The target is 50S ribosomal protein L30 from Nitrospiraceae.

Target sequence: MSSAKKNEVSCLVIKLKRSPIGSNKNIRLILKGLGLRRMQQVVQRPDTKQVQGLVDKVKHLVEVTHP

Starting nanobody (VHH), numbered sequentially along the chain: QVQLVESGGGLVQAGGSLRLSCAVSGRTFIPLTLGWFRQAPGKEREFVATILWYLDKILYADSVKGRFTISRDTAKNMVFLQMNSLKIEDTALYYCAVALDADIGAASRPSFYDYWGQGTQVTVSS

Modelled complex:
Amino acid sequence: MSSAKKNEVSCLVIKLKRSPIGSNKNIRLILKGLGLRRMQQVVQRPDTKQVQGLVDKVKHLVEVTHP
Amino acid sequence: QVQLVESGGGLVQAGGSLRLSCAVSGRTFIPLTLGWFRQAPGKEREFVATILWYLDKILYADSVKGRFTISRDTAKNMVFLQMNSLKIEDTALYYCAVALDADIGAASRPSFYDYWGQGTQVTVSS
């Protein structure tokens, strides 16, 4: 069933819950790839396996909400 | 694709009030930042007010604090600007804008916003 349902795009809302200060370079690159550089930002990204994989690697630093 | 339509502008006496509305439609995302900007003739677009969802923050330009109130109706996908105690200096084309993300440090900058309306004119007479 591949007929277009225009409103079925799922999103993740991702927010830093802890400061990334002191994190290793790989963690900081993942956060940069998500667009998270500091505590006063919230980003919205497609709920894809790629994004889920990135979030899993930084889940100790982020809060994830399905809107 | 997101579309924004402003309404509620018009001519009003100094000291009067207007309520601007912005209908947000045609979306696959719920915007996390909703704001109002304005542009007077010969001037650059100026920040007025913004709501940053999930950060629980509302920001106002100093020139409108205490006189303007931004609000939203999530169920109706509407954002509003209540403008009280209007001054001649408030005369401008008022734009509704939304962004997918929220960033307190960036929310006063037009370049942060992803979608814009065409604007509604507010003219304040003496």

All structures and binding outcomes here are computed predictions, and none has been measured in an experiment.

In the first round, A to I at position 102, in the binder's CDR3, is expected to weaken the complex greatly. A102 forms a backbone-to-backbone hydrogen bond with V42, on a target strand, and packs against that residue. With isoleucine, no reliable pose emerges. Backbones that pair this closely may leave little room for a branched side chain. The starting design remains the incumbent, the best design so far.

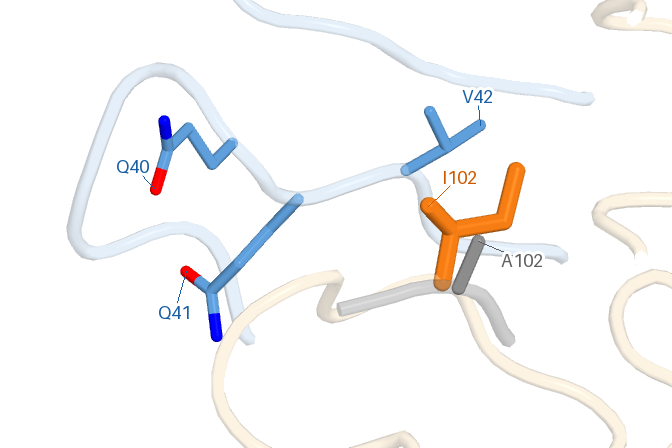
A to I at position 102, overlaid on the earlier design's pose near target Q40, Q41 and V42, with the old side chain gray, the new one orange and target residues blue. The close-ups each come from a single predicted structure, whose polar contacts are dashed; only those that persist from model to model count as bonds in the text.

With A to G at position 102, predicted engagement of the target wanes. Glycine keeps the backbone hydrogen bond to target V42 but has no side chain to pack there, and binder D101 loses its salt bridge to target R45. Alanine's methyl group probably supplies useful contact while restraining the loop, so alanine stays.

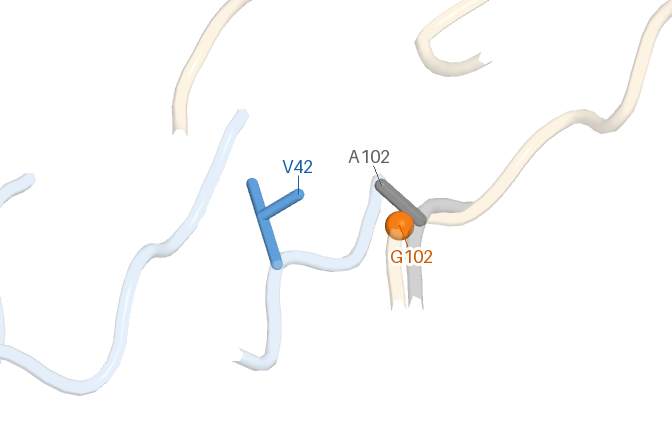
A to G at position 102, beside target V42.

Predicted affinity after L to V at position 55, in CDR2, stands far below that of the incumbent. L55 packs on the target's Q40 and V42, whereas the valine variant cannot be placed with confidence. Valine is also hydrophobic, but it is shorter and branches right beside the backbone, so leucine's shape may be what counts.

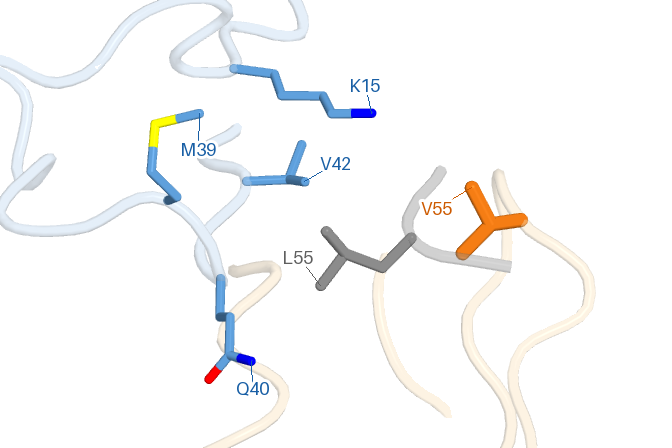
L to V at position 55, overlaid on the earlier design's pose near target K15, M39, Q40 and V42.

In the next round, W to E at position 53, also in CDR2, appears to boost computed binding. W53 has no lasting contact with the target, and E53 only grazes target V42, so the contacts do not explain the gain. A negative charge may suit a target rich in lysine and arginine, though no salt bridge from E53 supports that idea. This variant becomes the incumbent.

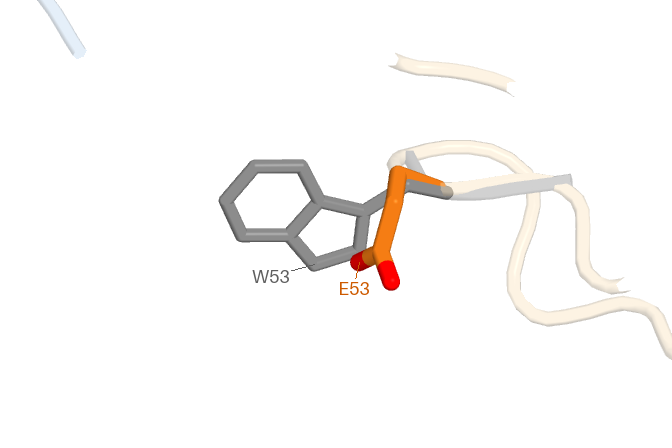
W to E at position 53, with no target residue close enough to be drawn.

Here D to Q at position 103, in CDR3, lowers predicted binding. D103 forms a salt bridge with target R38, and both hydrogen-bonds to and packs on target Q41. Neutral glutamine merely brushes those residues and target Q40. Elsewhere, binder L32 and L55 gain packing, but Y54 loses its hold on target K15 and V42, and D101 its hydrogen bond to the backbone of target Q44. Giving up a charge pair with little in return is a likely cause, and D103 is retained.

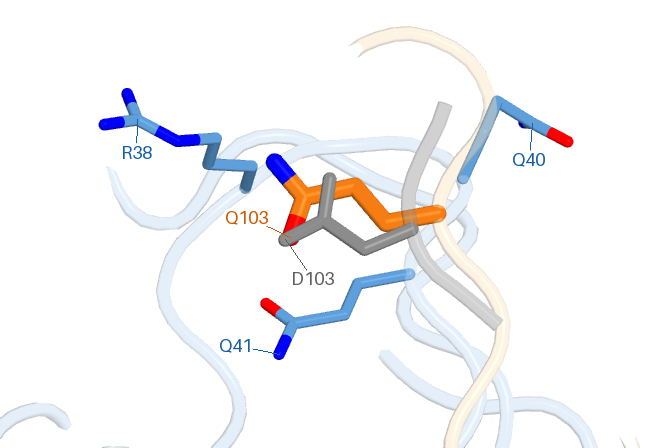
D to Q at position 103, with target R38, Q40 and Q41.

As a variant of the incumbent, I to T at position 104 is predicted to bind about equally well. Both residues at this CDR3 position pair through their backbone with target Q40 and pack against it. Threonine adds a hydrogen bond to Q40 without evident benefit, perhaps because such a bond only replaces one to water. The incumbent keeps I104.

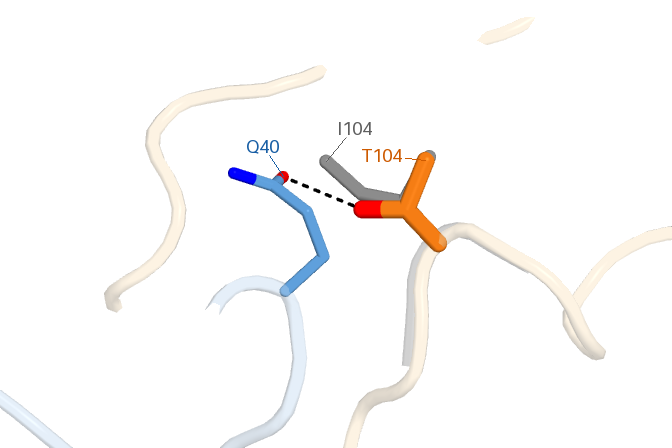
I to T at position 104, beside target Q40.

Note that A to L at position 102 is expected to weaken the complex severely. Where alanine sits closely against target V42, leucine yields no trustworthy pose. Moving the branch point farther from the backbone than in isoleucine brings no rescue, which suggests that the difficulty is bulk itself.

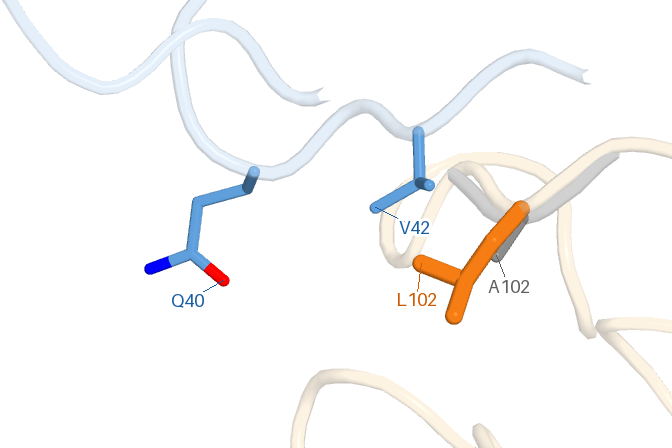
A to L at position 102, with target Q40 and V42.

With F to Y at position 29 and A to Y at position 102 together, modelled engagement of the target falls away sharply. F29, in CDR1, has only a glancing contact with target Q44, while A102 lies against target V42. The double variant has no dependable pose. A large ring at 102 is the natural suspect given the earlier rounds, but the two mutations cannot be judged separately, and neither is kept.

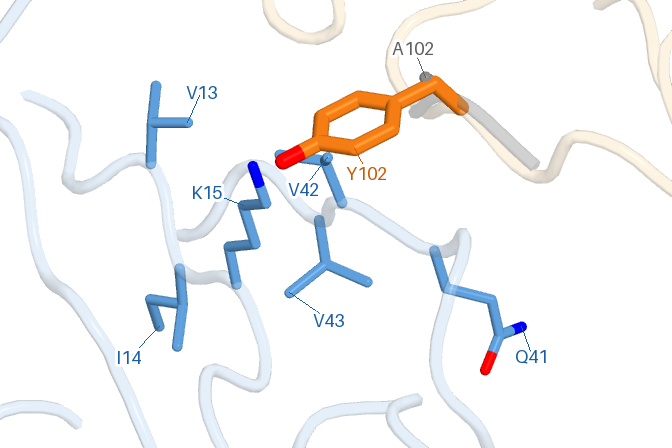
A to Y at position 102, overlaid on the earlier design's pose near target V13, I14, K15, Q41, V42 and V43.

Computed affinity after L to I at position 55 stands far below the incumbent's. Isoleucine still packs on target V42 but gives up leucine's contact with target Q40. Binder I104 also loses its backbone hydrogen bond and packing with Q40. Leucine and isoleucine are isomers, so size is an unlikely explanation. Isoleucine and valine both branch at the beta carbon, and that shape seems to fit poorly here.

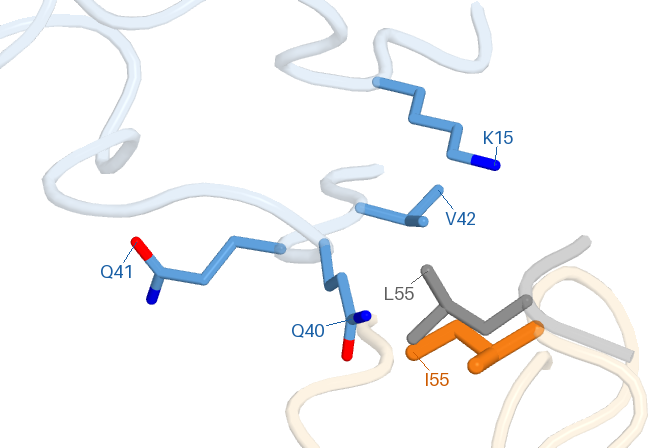
L to I at position 55, with target K15, Q40, Q41 and V42.

Taken together, L to I at position 32 and Y to E at position 54 appear to compromise predicted binding badly. In CDR1, L32 packs on target V13 and V42, while I32 reaches only V42. In CDR2, E54 preserves the packing on both valines and the backbone hydrogen bond to target K15, but lacks tyrosine's contact with target T65. Thinner coverage of this largely nonpolar patch, with a charge placed against it, could explain the loss, although the share of each mutation is unknown. Both are discarded.

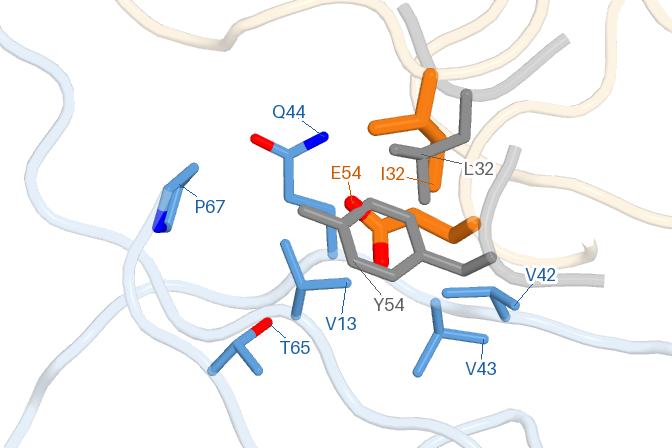
L to I at position 32 and Y to E at position 54, with target V13, V42, V43, Q44, T65 and P67.

Here L to V at position 100, in CDR3, raises predicted binding. In the incumbent, L100 hydrogen-bonds through its backbone to target Q44 and packs on it. Valine keeps the bond and drops the packing, so the contacts offer no direct explanation. Its preference for an extended backbone may help hold the loop in a suitable shape. V100 joins E53 in the new incumbent.

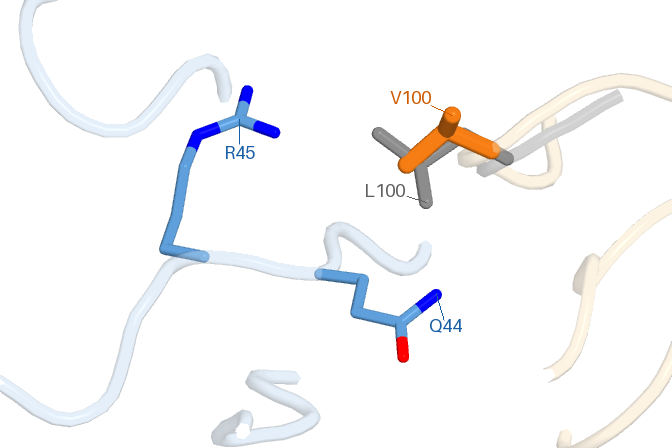
L to V at position 100, with target Q44 and R45.

As a variant of this incumbent, D to E at position 101 is predicted to be a weaker binder. D101, in CDR3, packs on target V43, hydrogen-bonds to the backbone of target Q44 and forms a salt bridge with target R45. Glutamate retains only the packing. Binder I30, L32 and L55 find new packing, but L32 leaves target Q44, and the hydrogen bonds from Y54 to target K15 and from D103 to target Q41 disappear. In this setting, the extra methylene seems to carry the charge away from its partners without finding others. D101 stays.

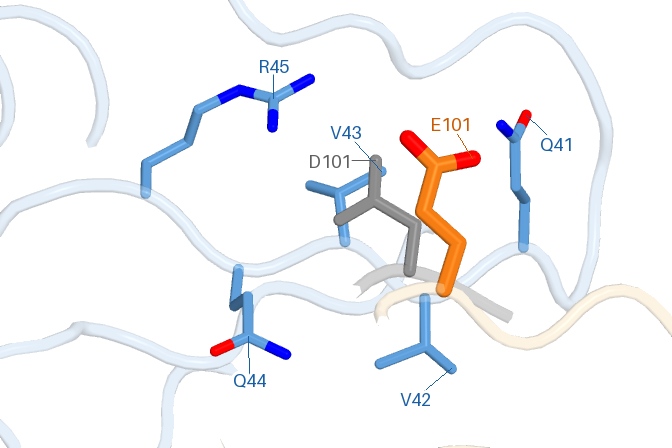
D to E at position 101, with target Q41, V42, V43, Q44 and R45.

Next, D to Y at position 103 is expected to weaken the complex. Tyrosine packs on target R38 and Q41, replacing aspartate's salt bridge to the former and hydrogen bond to the latter. Binder L32 also loses its packing on target Q44. An aromatic ring can lie well against arginine, but in this background that apparently does not repay the lost polar interactions. The incumbent is unchanged.

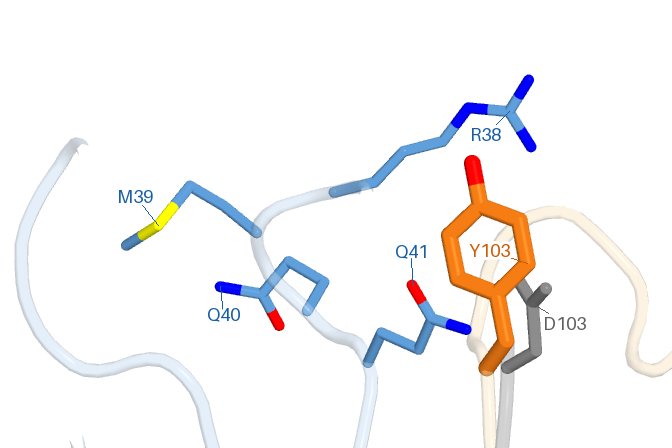
D to Y at position 103, with target R38, M39, Q40 and Q41.

With A to Q at position 102, predicted engagement of the target drops steeply. Glutamine preserves alanine's backbone hydrogen bond to target V42 and packs on that residue, so the contacts alone do not account for the drop. Still, every larger residue tried here fares poorly, polar or not. The simplest inference is that the site accommodates little more than a methyl group.

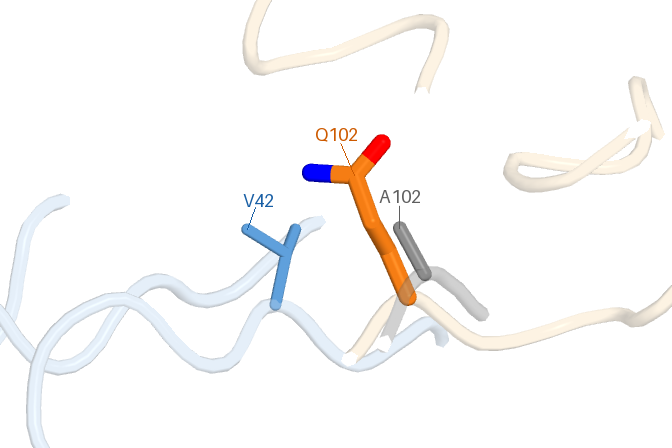
A to Q at position 102, beside target V42.

Predicted affinity after I to V at position 104 stands roughly level with the incumbent's. Valine reproduces both the backbone pairing and the packing with target Q40. As with threonine, the exact side chain seems to matter little, at least among these beta-branched residues. I104 remains in place.

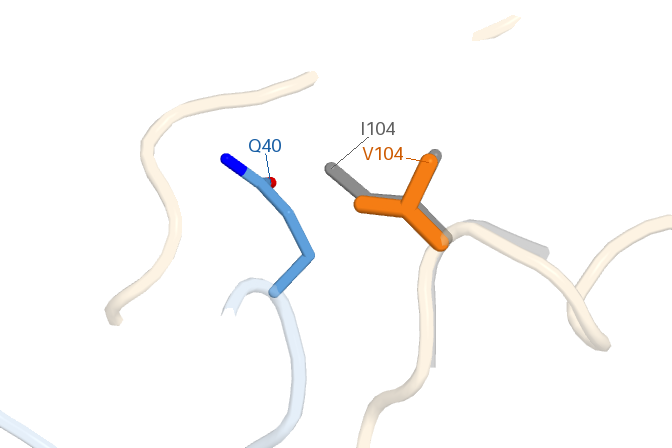
I to V at position 104, beside target Q40.

In combination, D to E at position 101 and D to Y at position 103 appear to boost computed binding, although each alone scores below this same incumbent. E101 still packs on target V43, but trades aspartate's links to target Q44 and R45 for a salt bridge with target R37 and a hydrogen bond to target Q41. Y103 packs on target R38 and Q41, without aspartate's salt bridge and hydrogen bond. Binder I30 gains packing on target P67 and L32 on target V43, while I104 lets go of target Q40.

A plausible reading is that removing the acid at 103 lets the longer acid at 101 turn toward the target's R37 loop and take over the bond to Q41. Mutations that disappoint singly can thus complement each other. The pair enters the incumbent.

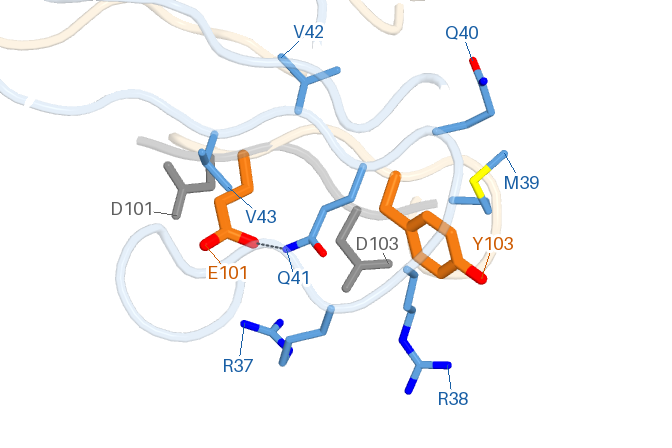
D to E at position 101 and D to Y at position 103, with target R37, R38, M39, Q40, Q41, V42 and V43.

Here I to D at position 30, in CDR1, lowers predicted binding by a wide margin. The backbone hydrogen bond to target Q44 survives, but isoleucine's packing on target P67 does not. Binder F29 gains contact with target C11 and Q44, while L32 loses target V13 and E101 loses its salt bridge to target R37. A short, charged side chain is probably a poor partner for the nonpolar proline ring, and the disturbance appears to spread across the interface. I30 is retained.

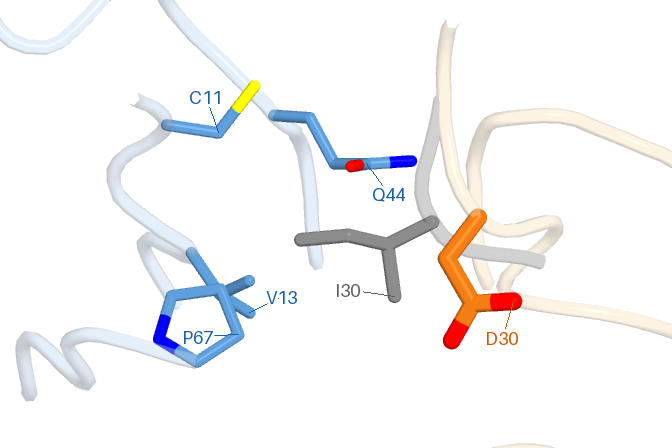
I to D at position 30, with target C11, V13, Q44 and P67.

As a variant of the incumbent, Y to H at position 103 is predicted to bind less well. Both rings pack on target R38 and Q41, so the contacts do not distinguish them. Histidine's smaller, more polar ring may simply offer arginine a poorer surface. Y103 stays.

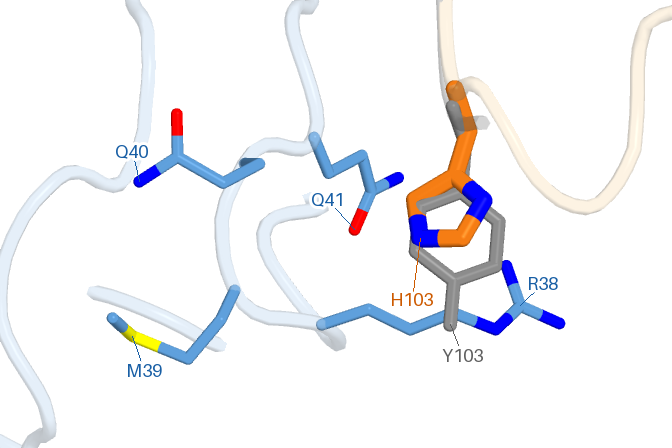
Y to H at position 103, with target R38, M39, Q40 and Q41.

The best design overall carries W to E at position 53, L to V at position 100, D to E at position 101 and D to Y at position 103. It has a confidently modelled interface and is predicted to bind far better than the starting nanobody.

Final sequence: QVQLVESGGGLVQAGGSLRLSCAVSGRTFIPLTLGWFRQAPGKEREFVATILEYLDKILYADSVKGRFTISRDTAKNMVFLQMNSLKIEDTALYYCAVAVEAYIGAASRPSFYDYWGQGTQVTVSS

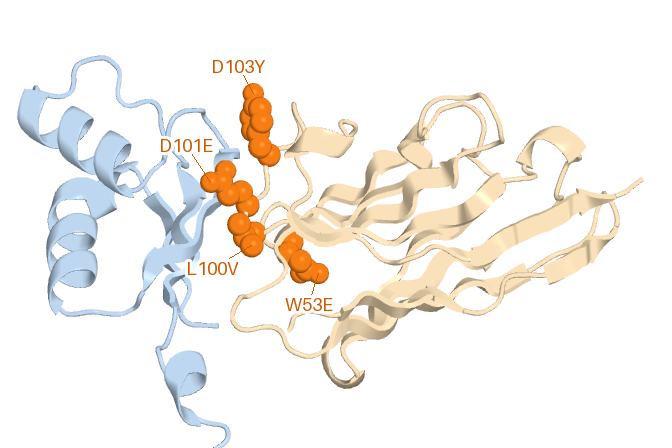
The whole final complex, with the target pale blue, the binder pale orange and side chains that differ from the start shown as orange spheres.

The predictions favor a binder built around the target strand from Q40 to Q44. Binder A102 pairs with the backbone of target V42, and the backbones of binder I30 and V100 hydrogen-bond to target Q44. Alanine is preferred at 102 over both glycine and anything larger that was tried, and valine is preferred to leucine at 100.

Around this core, the predictions favor well-shaped hydrophobic and aromatic side chains. Binder L32 covers target V13, V42 and V43, Y54 covers target V13, V42 and T65, L55 rests on target K15, Q40 and V42, and I30 meets target P67. The changes to avoid are beta branching at 55, aspartate at 30, and the combination of isoleucine at 32 with glutamate at 54.

Toward the target loop bearing R37 and R38, the predictions favor a long acid at binder position 101, reaching target R37 and Q41, together with tyrosine at 103, lying against target R38 and Q41. These two are best introduced as a pair, and histidine is a poorer substitute for the tyrosine. Glutamate is favored over tryptophan at 53 despite scant contact, while 104 accepted isoleucine, valine or threonine in the backgrounds tested.